Q: The target is a phage excisionase from Betaproteobacteria: MKWVKLTKYCALSGDTPDAVYAKNRKRIWIEGIHYRKVEDGCIWINIEEVEKWVAQVPVQPQQRHVA

The starting binder is a nanobody: QVQLVESGGGPVEAGGSLRLSCAASGRTSSIYAMAWFRQAPGKEREFLSVLFRISGYTSIADSVKGRFTMSRDPAKITVYLQMNGLKPEDTAVYYCAAVRRRGGLTVRSDSYYDDWGQGTQVTVSS

Which part of the target is the site?

A: It combines helical residues Y9, L12, S13, I47, E48, E51, K52, V54, A55 and Q56 with loop residues G14, D15, V57, P58 and V59. All structures and binding outcomes here come from computational prediction, not measurement. Numbering runs sequentially along each chain, without an antibody scheme.

Q: What does Y57E/G103E do to the starting binder?

A: The start has no reliable pose, so neither Y57 in CDR2 nor G103 in CDR3 has assignable contacts. The mutant ranks worse and cannot be placed confidently either, leaving no structural explanation. The start remains the parent sequence, the best design so far, against which each mutant is compared.

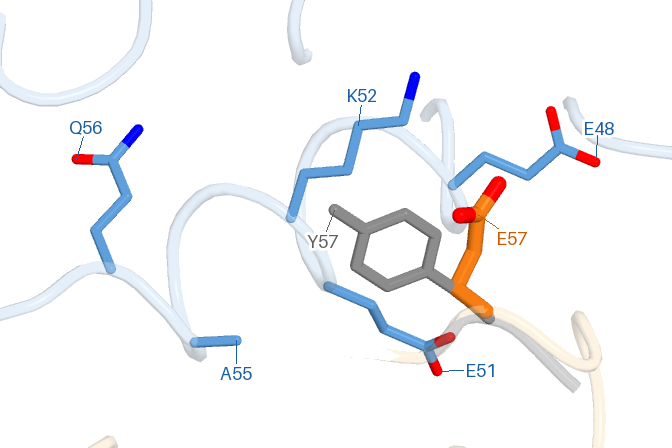
Y57E near target E48, E51, K52, A55 and Q56, with the old side chain gray, the new one orange and target residues blue. Dashes in these pictures mark polar contacts in a single prediction; a bond that most other predictions lack is treated as absent in the text.

Q: How about F52K/T106V?

A: Binder F52 in CDR2 and T106 in CDR3 likewise have no dependable partners. Predicted binding is reduced. The pose stays uncertain, and the effects of the replacements cannot be separated.

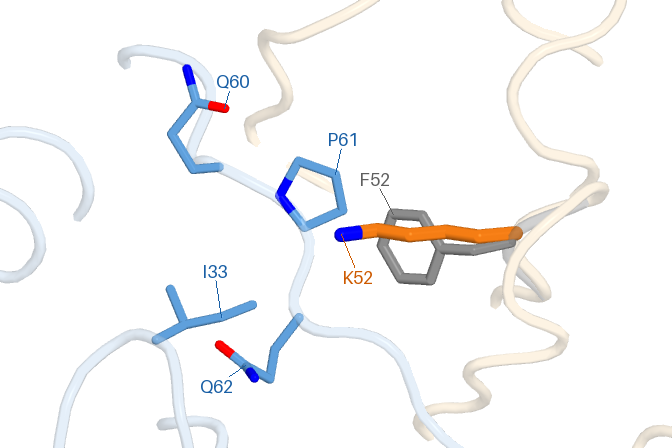
F52K with target I33, Q60, P61 and Q62, the old binder overlaid on the new pose.

Q: And F52V alone?

A: This trades the same ring, its contacts still undefined, for a small branched side chain. It is expected to reduce affinity. No trustworthy pose emerges, though the result suggests that something about phenylalanine's size or shape is useful here.

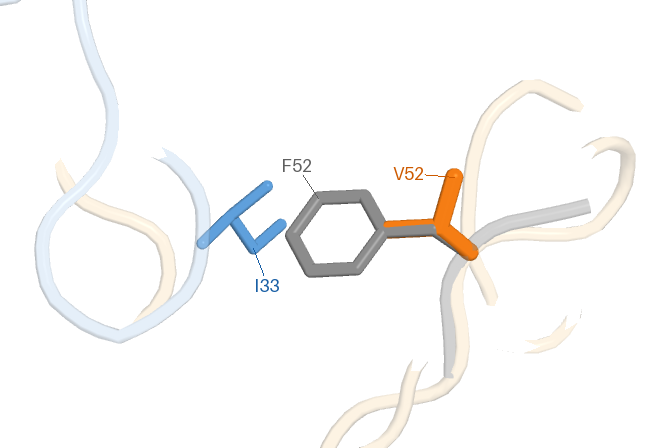
F52V with target I33, the old binder overlaid on the new pose.

Q: What happens with Y113W?

A: Binder Y113 lies in CDR3, with no established contact. The mutant ranks better and becomes the parent sequence. There is now a readable pose, in which binder R101 rests on target S13 and forms a salt bridge with target D15. W113 itself has no consistent target contact, so its effect may be indirect, perhaps through loop shape.

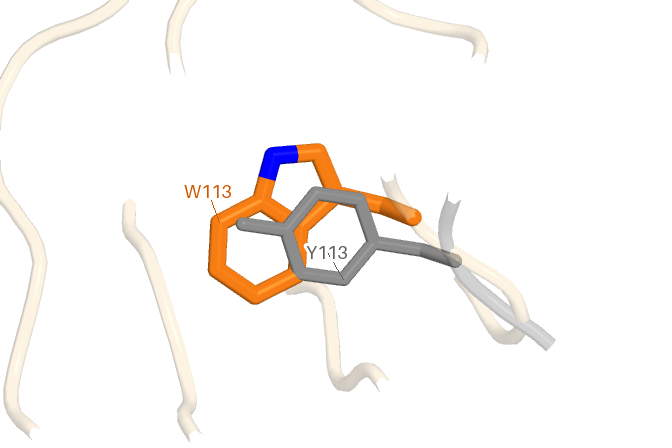
Y113W, with no target residue close enough to be drawn.

Q: What does R102V do in this parent sequence?

A: Binder R102, in CDR3, has no lasting contact with the target. Predicted binding is essentially unchanged, and the replacement is not kept. V102 makes a backbone-to-backbone hydrogen bond with target S13 and leans on target D15, while binder R101 loses its contacts with both. The gain and loss may cancel.

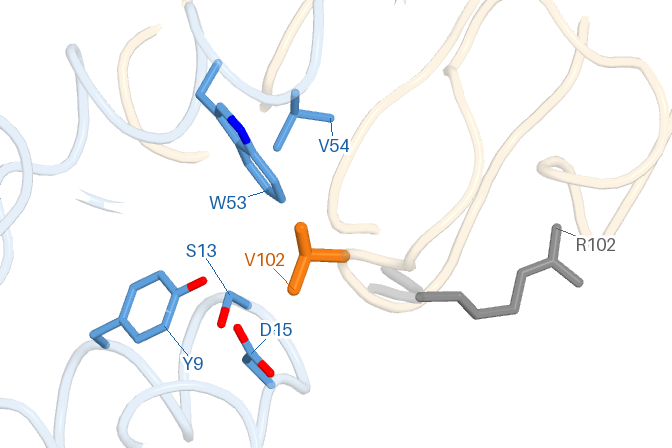
R102V with target Y9, S13, D15, W53 and V54, the old binder overlaid on the new pose.

Q: And T106S/S111A?

A: Neither CDR3 residue touches the target consistently beforehand. The modelled interface improves, and both replacements are carried forward. The pose shifts: S106 hydrogen-bonds to the backbone of target V57 and sits against V59, while A111 has no regular partner. Binder R101 lets go of target S13 and D15, and binder R102 takes over, with a backbone hydrogen bond to S13 and a salt bridge to D15, though it also nears the positive target K23. Serine keeps threonine's hydroxyl without its methyl and may fit closer to the target loop, but neither replacement is tested alone.

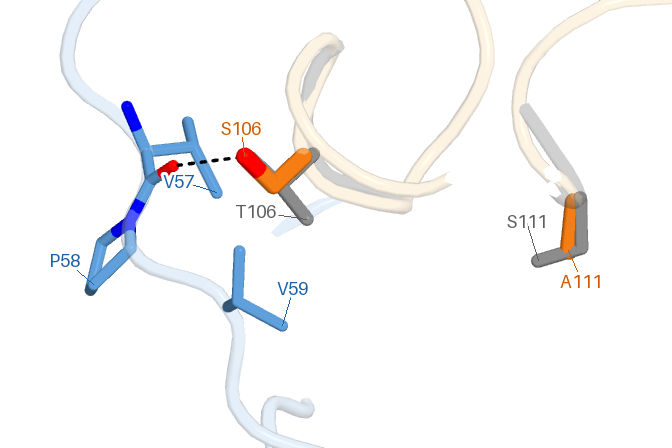
T106S/S111A with target V57, P58 and V59, the old binder overlaid on the new pose.

Q: How does S55R fare?

A: Binder S55, in CDR2, hydrogen-bonds to target E51. Arginine is predicted to destabilize the complex greatly, and no reliable pose remains. Although a positive charge might seem suited to a glutamate, the position probably needs a short polar group and lacks room for a long one.

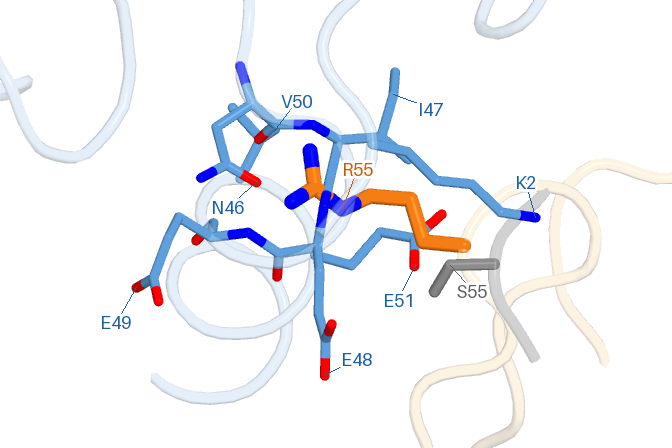
S55R with target I47, E48, E49 and E51, the mutant overlaid on the earlier pose.

Q: What about I54L/R102L?

A: Binder I54, in CDR2, lies against target L12 and I47. Binder R102 bonds with target S13 and D15, touches V54 and sits near K23. This mutant ranks worse. L54 keeps the same partners, while L102 retains the S13 backbone bond and V54 contact but loses both charge interactions. The backbone of binder S55 also gains a hydrogen bond to target E51. Losing contact with D15 could be the cost, as could leucine's shape at either position.

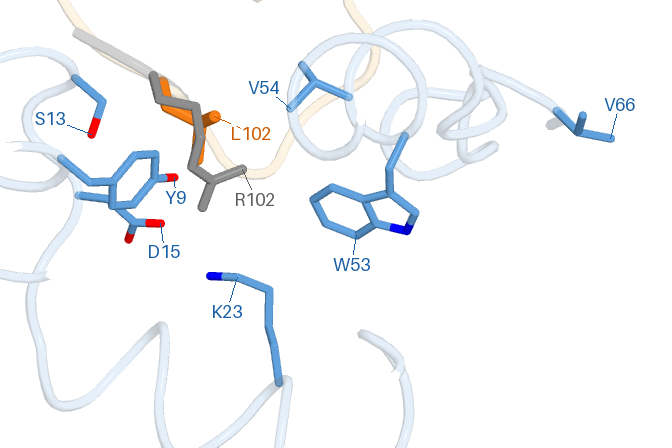
R102L among target Y9, S13, D15, K23, W53 and V54.

Q: What if R102V is made in the current parent sequence?

A: This time the arginine starts out engaged with target S13, D15 and V54, and close to K23. The replacement is expected to enhance affinity and is kept. V102 preserves the S13 backbone bond and packs against D15, and the backbone of binder S55 gains a hydrogen bond to target E51. Valine plausibly removes repulsion from K23 while staying in touch with D15. Unlike before, binder R101 has no salt bridge to lose, which may be why the same replacement has a different outcome.

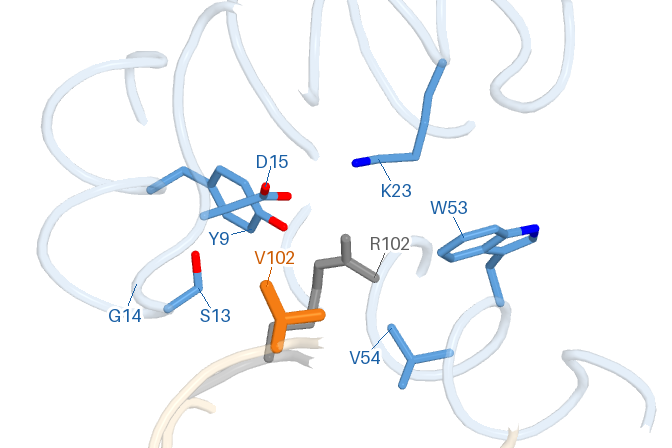
R102V among target Y9, S13, G14, D15, K23 and V54.

Q: What comes of F52W?

A: Binder F52 now rests on target E51, V54 and A55, along a helix. Predicted binding is sharply reduced. The mutant has no dependable pose, suggesting that tryptophan's larger ring system does not fit where phenylalanine does.

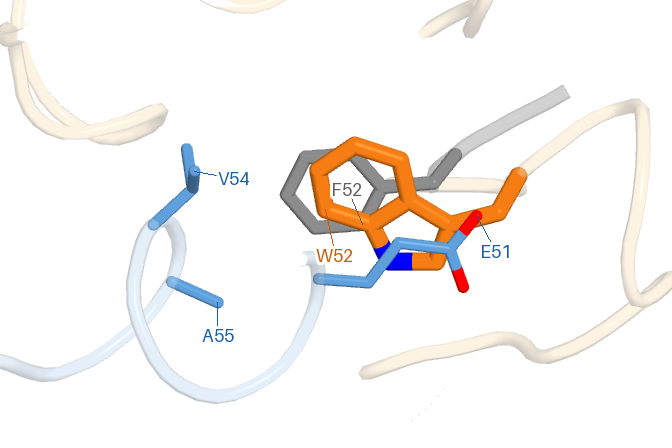
F52W beside target E51, V54 and A55.

Q: And V102I?

A: Binder V102 has its backbone bond to target S13 and its contact with D15. The mutant ranks about the same, so valine stays. I102 keeps the bond and lies against target S13, D15 and V54. Either beta-branched side chain seems to serve, with the wider contact bringing no evident benefit.

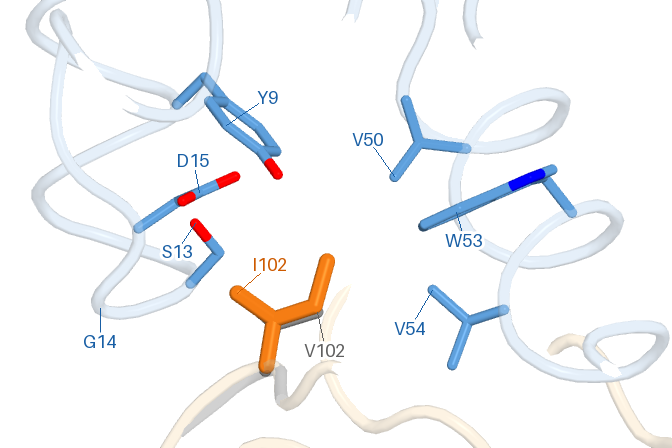
V102I among target Y9, S13, D15, W53 and V54.

Q: How does I54S/L105G compare?

A: Binder I54 contacts target L12 and I47, while L105 in CDR3 only grazes target V57. The pair is predicted to stabilize the complex and enters the parent sequence. S54 just brushes target L12, I47 and E51, and G105 remains marginal at V57. Binder V102 gains contact with target V54, while binder S55 loses its backbone bond to E51. Trimming bulk may let the loops settle better, but the credit cannot be assigned to either replacement.

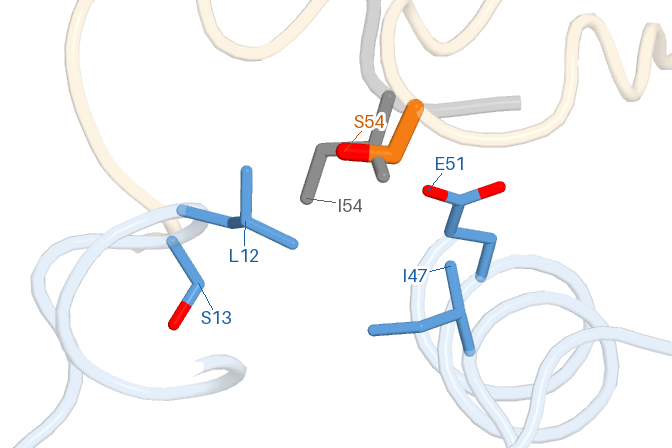
I54S near target L12, S13, I47 and E51.

Q: What does R108M do?

A: Binder R108, in CDR3, hydrogen-bonds to the backbone of target A55 and V57. The modelled interface deteriorates severely, and the binder can no longer be placed with confidence. Methionine is also long, but its side chain cannot donate hydrogen bonds to backbone carbonyls, which likely explains the loss.

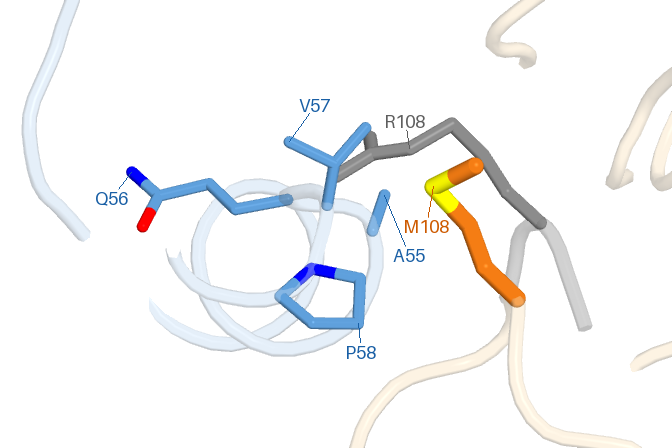
R108M beside target A55, Q56, V57 and P58.

Q: And S54R?

A: Binder S54 makes only glancing contact with target L12, I47 and E51. Arginine is expected to reduce affinity, so serine stays. R54 lies against L12 and forms no salt bridge with E51. A bulky charged group probably suits this largely hydrophobic patch poorly.

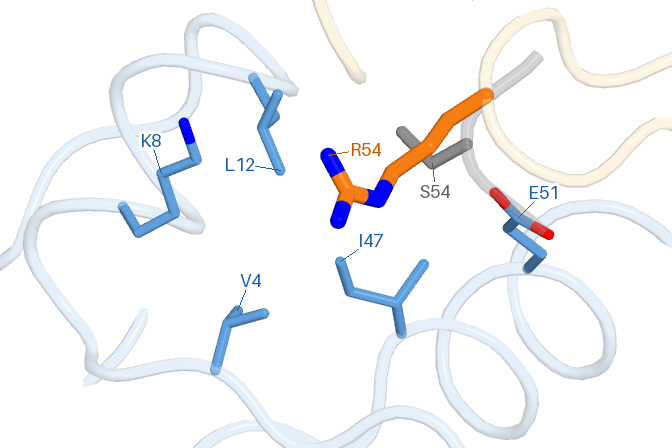
S54R near target V4, K8, L12, I47 and E51.

Q: What happens with S106I?

A: Binder S106 hydrogen-bonds to the backbone of target V57 and touches V59. The mutant ranks far worse, with no credible pose. Isoleucine removes the hydroxyl and adds bulk, and either change could outweigh any hydrophobic match with those valines.

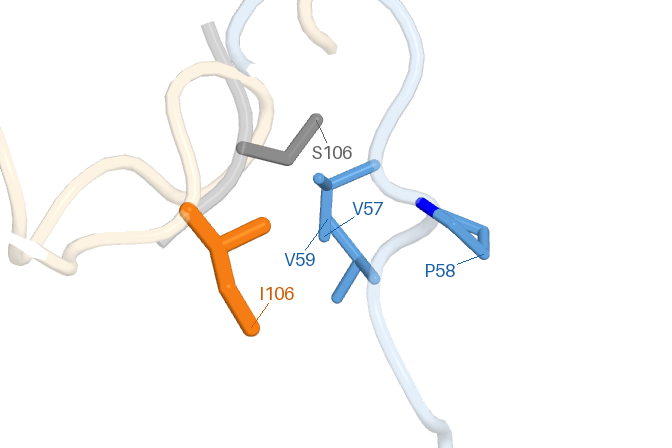
S106I beside target V57, P58 and V59.

Q: How about R53E?

A: Binder R53, in CDR2, has no persistent target contact. Predicted binding is about unchanged, and the parent sequence keeps arginine. E53 finds no steady partner either, so charge at this position appears to matter little.

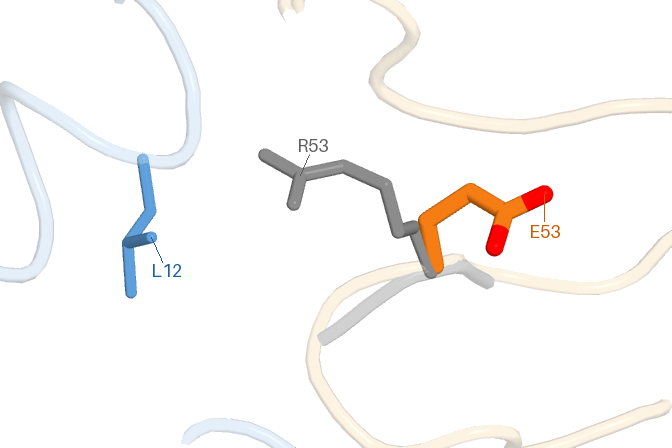
R53E near target L12.

Q: And F52Y/S106D?

A: Binder F52 lies on target E51, V54 and A55, and binder S106 engages target V57 and V59. Together the replacements are predicted to destabilize the complex strongly, and the pose becomes unreliable. Tyrosine's hydroxyl might crowd the helix, or aspartate might be a poor partner for the target backbone, but their effects are not separated.

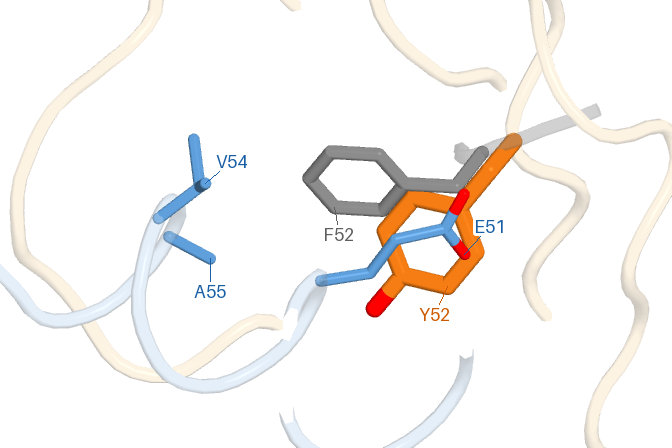
F52Y beside target E51, V54 and A55.

Q: Which design ranks best overall?

A: The one carrying I54S/R102V/L105G/T106S/S111A/Y113W. It ranks far better than the start, although its predicted interface is only moderately confident. Its sequence is: QVQLVESGGGPVEAGGSLRLSCAASGRTSSIYAMAWFRQAPGKEREFLSVLFRSSGYTSIADSVKGRFTMSRDPAKITVYLQMNGLKPEDTAVYYCAAVRRVGGGSVRSDAYWDDWGQGTQVTVSS

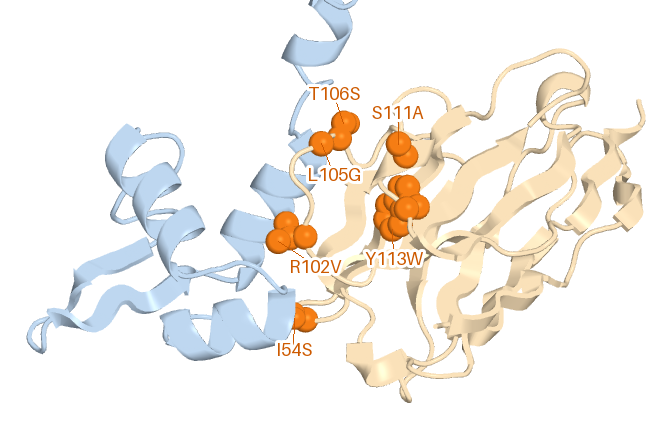
The whole final complex, with the target pale blue, the binder pale orange and side chains that differ from the start as orange spheres.

Q: What does this target want from a binder?

A: Along the target helix, the predictions favor phenylalanine at binder position 52, against target E51, V54 and A55, and a short hydrogen-bonding serine at 55, facing E51. Binder Y57 adds contact with target E51 and K52, and binder V107 with target A55.

Where that helix gives way to a loop, they favor side chains that hydrogen-bond to the target backbone: a small serine at binder position 106 and arginine at 108. Around target S13 and D15, they favor valine or isoleucine at binder position 102, with its backbone bonded to S13, flanked by binder Y32 on target S13 and binder R101 on target G14. Small residues at binder positions 54 and 105 are favored as a pair, and tryptophan at 113 helps the ranking without steady contact.

The predictions argue against arginine at binder positions 54 and 55, valine or tryptophan at 52, isoleucine at 106, methionine at 108, and the combination F52Y/S106D. On this surface, close fit and backbone hydrogen bonds appear to count for more than added bulk or charge.